# Minibinder Recognition of a Bacterial ABC Transporter Permease

The target was a bacterial ABC transporter permease, possibly a single domain of it.

Target sequence: MYKIDPAKTELAEEFKANPFGPHSAELQKVLNVMRWEPMEGKHVLVNTVPHKEWCLAQLPGKRGVPVTLHEDVKFTDLGEAEWHIFKIRWKKHTGVELEG

Starting binder sequence: QTETERLREKVERIISLLEQLIERLAAEGEISEEERGNQENHVEMVKVLAETLQPEQIIYLILREAPHPEMLRTIEEILAQ

Predicted structure:
């Protein structure tokens, strides 16, 4: 499995500047690893108002348990929301916080 | 039929067709055990989301979190119908 290199912050800069793509081959590998995270506690975006508002959430680890919505963390700009999730996932995989 | 009901039917079809896709790819030796596991996890995520949230809330996530190009294409095709 591809391992995210915390020193290659240029990949994070690429994502911030263009969260929806197209993406370089190496950034795509980073995103694939992030998408492959186990379900329990995975940070995701839930659409709370169609086309207008997204909320940070965490998935449970099993069926029948509701998704945890972080009601105090909402976005009206999807690019901002995607950057927020990317930073969380980057820190989870590398132990290193991204700036900005 | 409401738009919510129509989207829910599409999500159910996505689940069914993705399960069939994974089974076929595995049976033909087209994907590794790791790739199969990642794809199965995505289908389980969709099932968990569909149990507790409305389809309008999860469509973006289903598309955005797809772990494989063939899954993404399948989802896009169903949503475009």
């Amino acid at each position: 499995m591809y391992k995210i290199d915390p020193a290659k912050t240029e990949l994070a800069e690429e994502f911030k500047a263009n969260p929806f793509g197209p993406h370089s081959a190496e950034l795509q590998k980073v995103l694939n690893v992030m998408r492959w995270e186990p379900m329990e506690g995975k940070h995701v975006l839930v659409n709370t108002v169609p086309h207008k508002e997204w909320c940070l959430a965490q998935l449970p680890g099993k069926r029948g348990v509701p998704v945890t919505l972080h009601e105090d963390v909402k976005f009206t700009d999807l690019g901002e929301a995607e950057w927020h999730i990317f930073k969380i996932r980057w820190k989870k995989h590398t132990g290193v916080e991204l700036e900005g | 039929q409401t738009e919510t009901e129509r989207l829910r039917e599409k999500v159910e079809r996505i689940i069914s067709l993705l399960e069939q896709l994974i089974e076929r790819l595995a049976a033909e030796g087209e994907i590794s055990e790791e790739e199969r596991g990642n794809q199965e996890n995505h289908v389980e995520m969709v099932k968990v989301l569909a149990e507790t949230l409305q389809p309008e809330q999860i469509i973006y996530l289903i598309l955005r979190e797809a772990p494989h190009p063939e899954m993404l294409r399948t989802i896009e095709e169903i949503l475009a119908q």

All structures and binding outcomes described here came from computational prediction rather than measurement.

## The charged contacts of helices 2 and 3

Round 1 combined two binder mutations, E to Y at position 51 and E to D at position 65, and the pair was predicted to destabilize the complex severely. E51, on helix 2, had formed a salt bridge with target R63, while E65, on helix 3, had bridged target K42 and R89. The variant could not be placed reliably on the target, and this round alone could not apportion the loss.

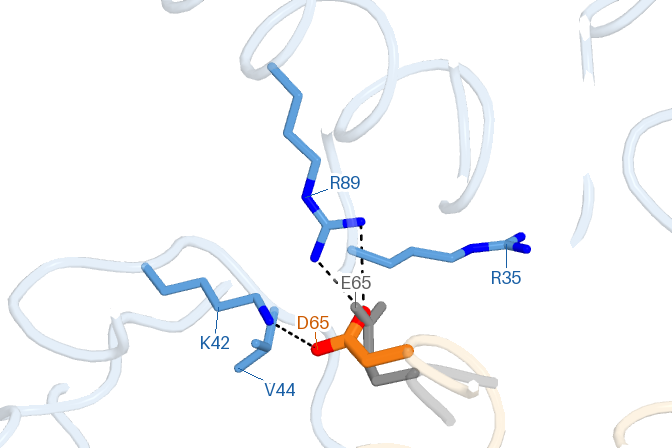
E to D at position 65 near target R35, K42, V44 and R89, with the old side chain gray, the new one orange and target residues blue. Only one of the repeated predictions is pictured each time, with dashes for its possible hydrogen bonds; the description keeps to bonds found in a majority of the models.

Round 2 made only the mutation E to Y at position 51, and the modelled interaction became far weaker. Besides its salt bridge, E51 had rested against target R63 and hydrogen-bonded to the backbone of target G64. No trustworthy pose emerged with tyrosine, but losing the negative charge beside an arginine was a plausible cause.

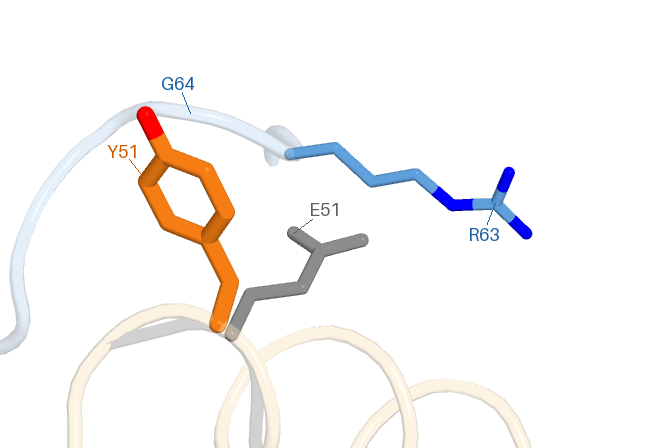
E to Y at position 51, with target R63 and G64.

In round 3, T to M at position 52 was predicted to diminish binding. T52, on helix 2, had touched target P66, whereas methionine lay along the target loop from G64 to V67. Broader contact did not help, perhaps because methionine offered little to the loop's polar backbone.

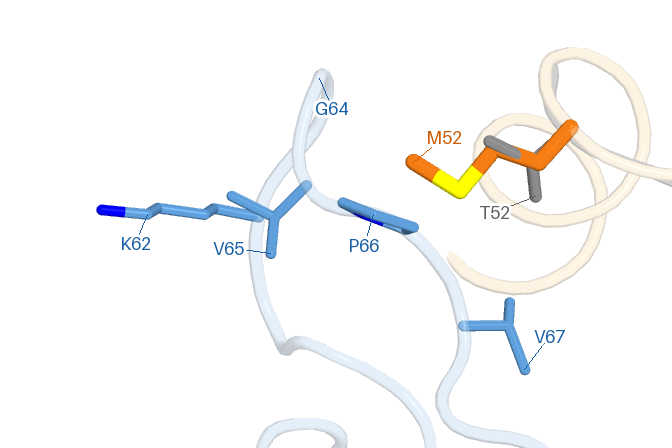
T to M at position 52, beside target G64, V65, P66 and V67.

Round 4, E to Q at position 65, greatly weakened the modelled interaction and left the binder's placement uncertain. Glutamine is close to glutamate in size but uncharged, which suggested that the salt bridges to target K42 and R89 mattered. The starting design remained the running best.

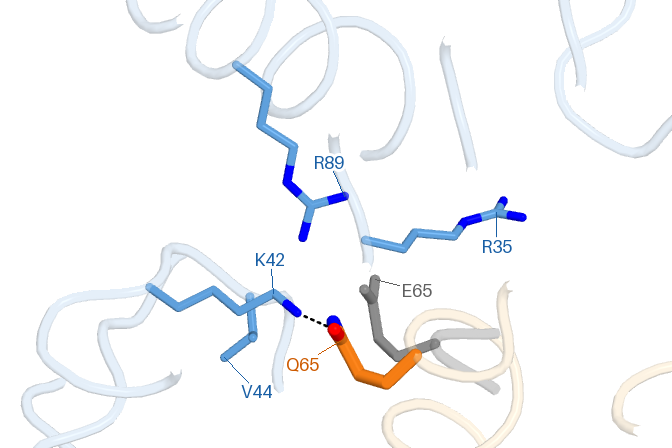
E to Q at position 65, near target K42, V44 and R89.

## The surfaces around target W36, P50 and E82

N to H at position 38, in round 5, was predicted to stabilize the complex and gave a new running best. Both side chains leaned on target W36 from helix 2, but the histidine ring may have matched the flat indole better. On helix 3, binder E56 also gained contact with target P50.

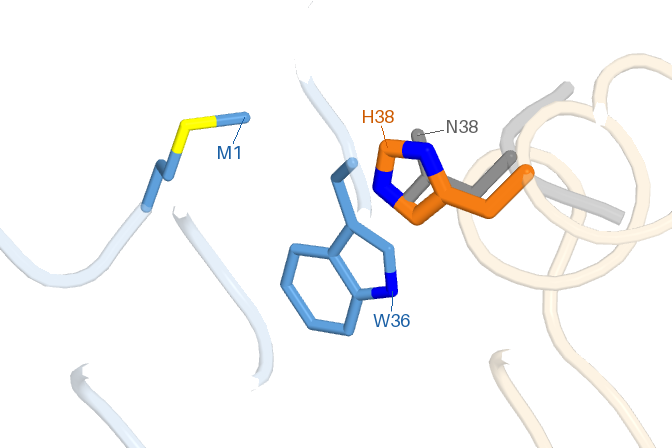
N to H at position 38, with target M1 and W36.

Round 6 introduced E to R at position 56, which sharply diminished predicted binding. Arginine kept the contact with target P50 and added a hydrogen bond to target N47. However, binder Q57 exchanged its backbone-to-backbone bond with N47 for another hydrogen bond, and binder R64 stopped packing against target E82. The charge reversal may have shifted the seating of helix 3.

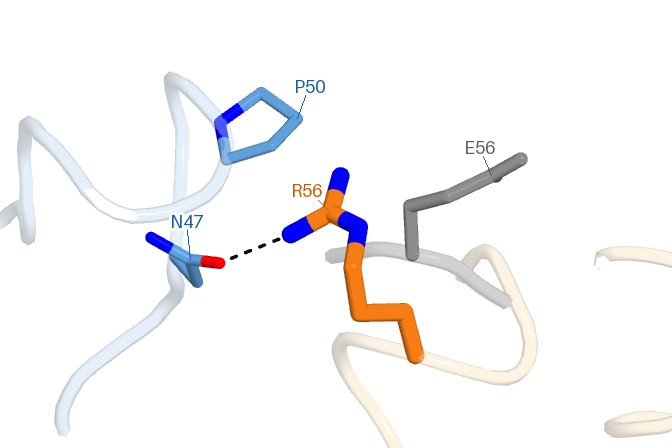
E to R at position 56, with target N47 and P50.

Round 7 paired H to M at position 38 with Q to T at position 57, and the modelled interaction grew much weaker. H38 had met target W36, and Q57 had packed against target N47 while their backbones shared a hydrogen bond. Without a dependable pose or separate variants, neither mutation could be singled out.

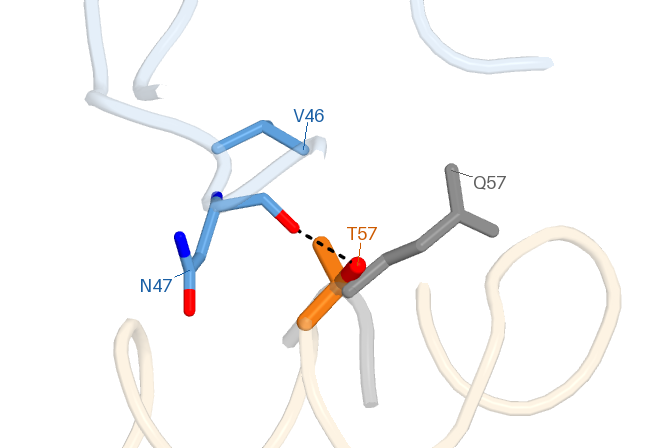
Q to T at position 57, with target V46 and N47.

In round 8, E to D at position 56 and R to M at position 64 were together predicted to destabilize the complex markedly. D56 still reached target P50. M64 kept a backbone hydrogen bond to target R35 but lost arginine's salt bridge and packing with target E82, along with its bond to the backbone of target P19. Those losses were a possible cause, although the shorter acid at 56 may have contributed.

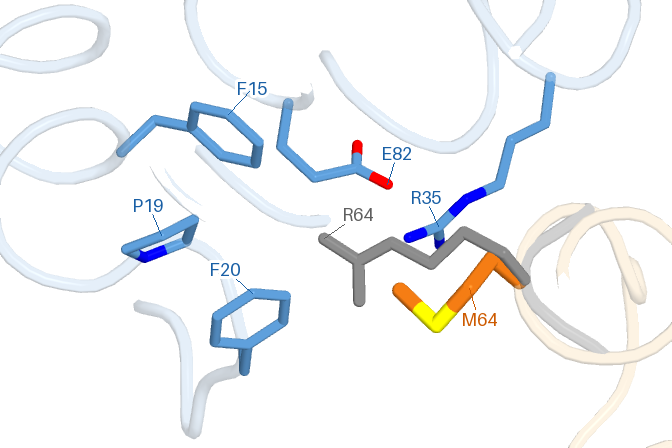
R to M at position 64, among target P19, F20, R35 and E82.

Round 9 changed P to F at position 67, and predicted binding fell steeply. This loop proline had only grazed target W36, and phenylalanine found no lasting partner. Binder E56 and R64 lost packing against target P50 and E82, respectively, and binder E65 lost its salt bridge to target R89. Proline's rigidity may have helped position the preceding helix.

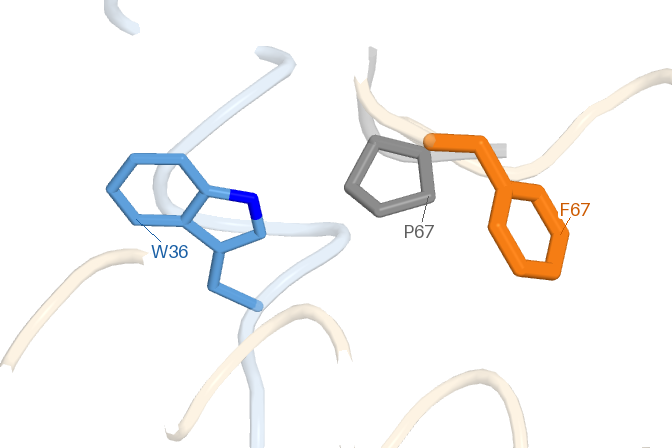
P to F at position 67, near target W36.

With E to N at position 56 in round 10, the modelled interaction became far weaker. Asparagine only brushed target N47 and P50. Despite new contacts elsewhere, including a salt bridge from binder E44 to target R63, binder Q57 and R64 suffered the same losses as in round 6. Every variant replacing E56 had fared badly, consistent with a preference for glutamate. The design from round 5 stayed the running best.

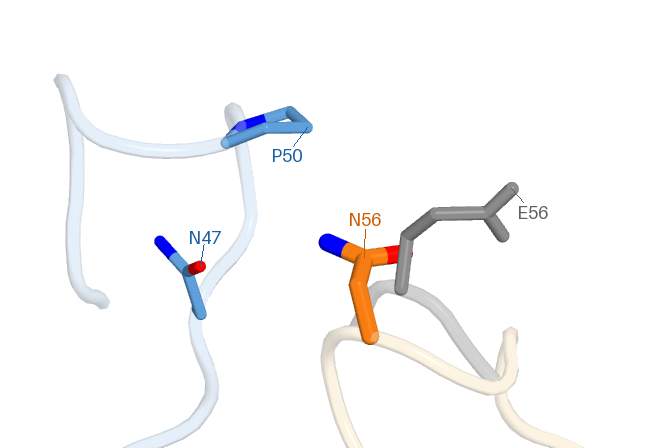
E to N at position 56, with target N47 and P50.

## Helix 2 and the target's nonpolar patch

Round 11, Q to M at position 39, was predicted to boost binding, and the mutation joined the running best. Neither residue at this helix 2 position engaged the target consistently, and binder E56 lost its contact with target P50. The contacts did not explain the gain.

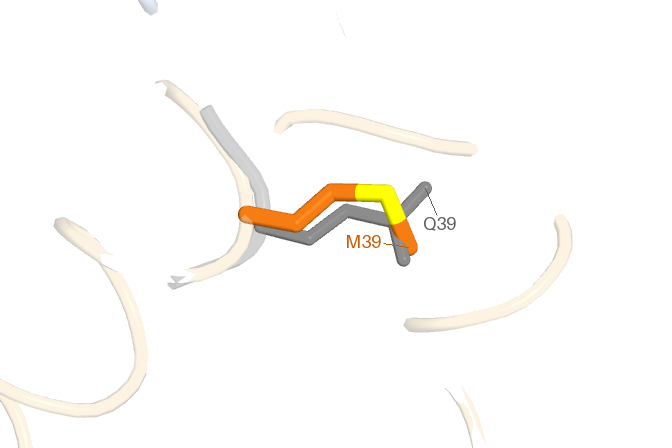
Q to M at binder position 39, with no target residue close enough to draw.

In round 12, T to Q at position 52 strengthened the modelled interaction and was carried forward. Glutamine retained the packing against target P66 and added hydrogen bonds to the backbone of target V65 and V67. Since the similarly long methionine had hurt, the amide probably mattered more than reach alone. Binder E51 kept its salt bridge to target R63 but gave up its packing there and its bond to target G64.

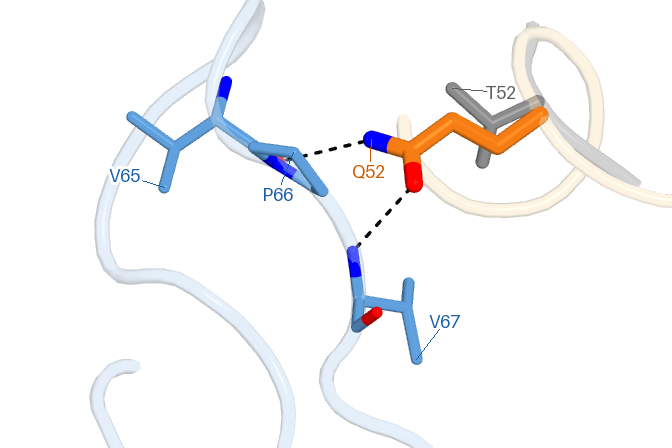
T to Q at position 52, beside target V65, P66 and V67.

Round 13 combined L to F at position 53 with L to A at position 61. The pair was predicted to stabilize the complex, and both entered the running best. In the loop after helix 2, L53 had contacted target V46, whereas phenylalanine also reached V67 and L69. On helix 3, L61 had rested on target V44, while alanine scarcely met V44 and L45. The smaller residue may have let the ring settle onto the nonpolar patch, but neither mutation was tested alone.

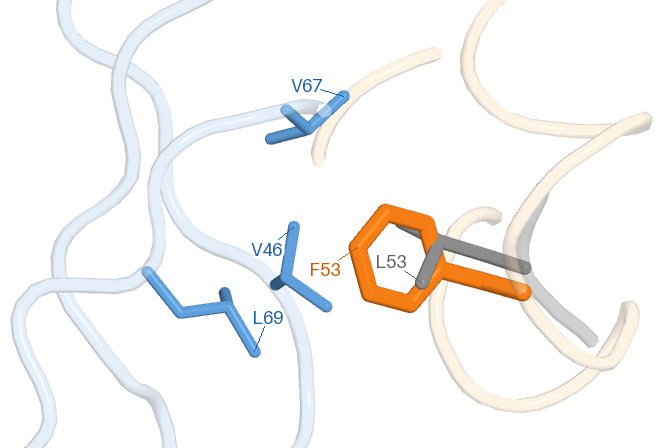
L to F at position 53, with target V46, V67 and L69.

## The surroundings of target E82 and the rim

Y to W at position 60, in round 14, left predicted binding essentially unchanged and was not kept. Both rings packed against target L45, L78 and E82 and hydrogen-bonded to E82, with tryptophan trading target W54 for F20. This helix 3 site appeared to accept either aromatic hydrogen-bond donor.

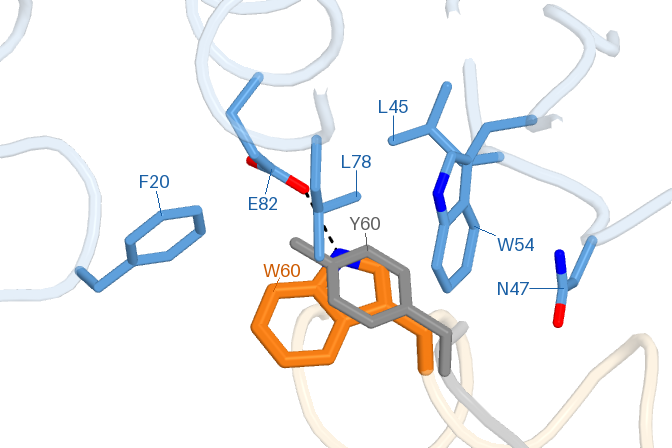
Y to W at position 60, among target F20, L45, W54, L78 and E82.

The modelled interaction weakened in round 15, which changed R to Y at position 64. Tyrosine preserved the packing against target F20 and E82, but not the salt bridge to E82 or the bond to the backbone of target P19. Binder Y60 also lost its hydrogen bond to E82. As with methionine, bulk apparently could not replace arginine's polar contacts, and R64 was retained.

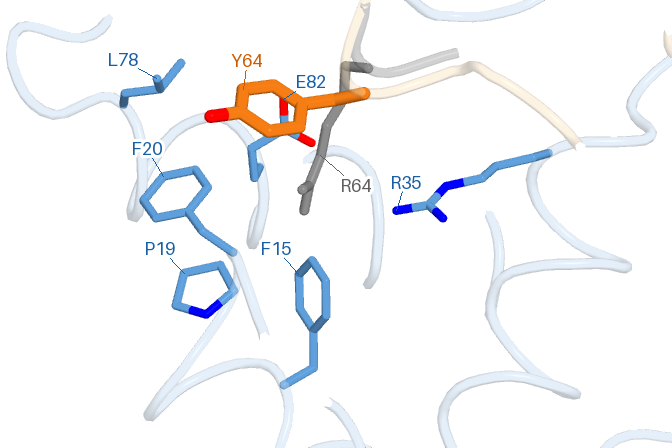
R to Y at position 64, among target P19, F20, R35 and E82.

Round 16 changed E to R at position 34, and the predicted stability of the complex held about level. Both residues merely skimmed target M1 from helix 2, which probably explained why reversing the charge mattered so little. The running best kept E34.

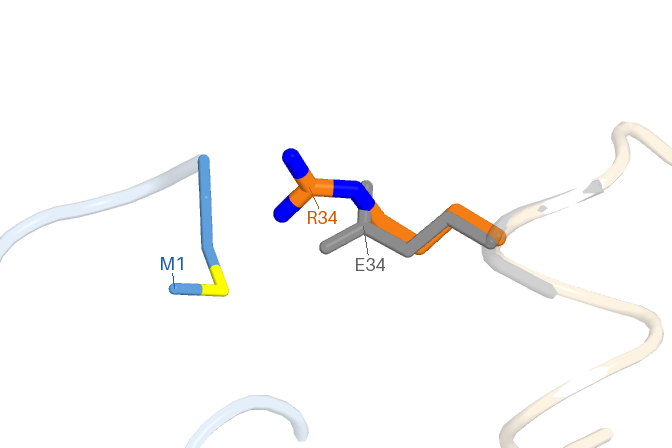
E to R at position 34, near target M1.

## The interface as a whole

The overall best design came from round 13. It carried H38, M39, Q52, F53 and A61, and its modelled interaction was far stronger than that of the starting binder.

Final binder sequence: QTETERLREKVERIISLLEQLIERLAAEGEISEEERGHMENHVEMVKVLAEQFQPEQIIYAILREAPHPEMLRTIEEILAQ

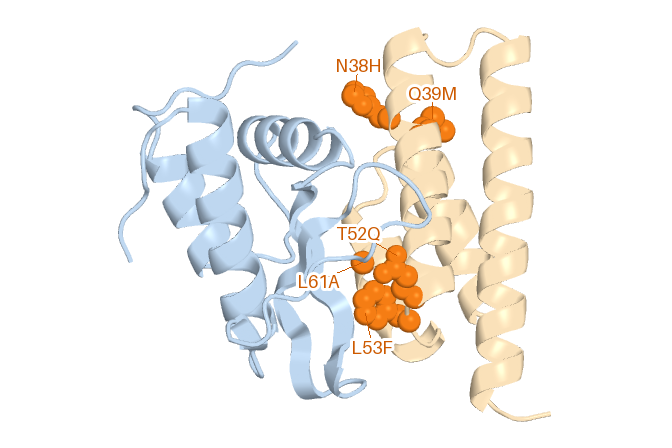
The final complex, with the target pale blue, the binder pale orange and side chains that differ from the start as orange spheres.

The predictions favored a binder that combined nonpolar packing with well-placed polar groups. Binder M45, V48 and L49 covered target M39, L59 and P60, and F53, introduced together with a small residue at 61, extended the packing to target V46, V67 and L69. Histidine at binder position 38 suited target W36, an amide at 52 suited the backbone of target V65 and V67, and either tyrosine or tryptophan at 60 suited target L78 and E82. Binder Q57 held the target strand at N47. The favored charges were glutamate at 51 for target R63, arginine at 64 for target E82, and glutamate at 65 for target K42 and R89.

The predictions argued against removing those charges, replacing binder E56, putting methionine at 52 or exchanging the loop proline at 67 for phenylalanine. Added contact alone was a poor guide to what this target preferred.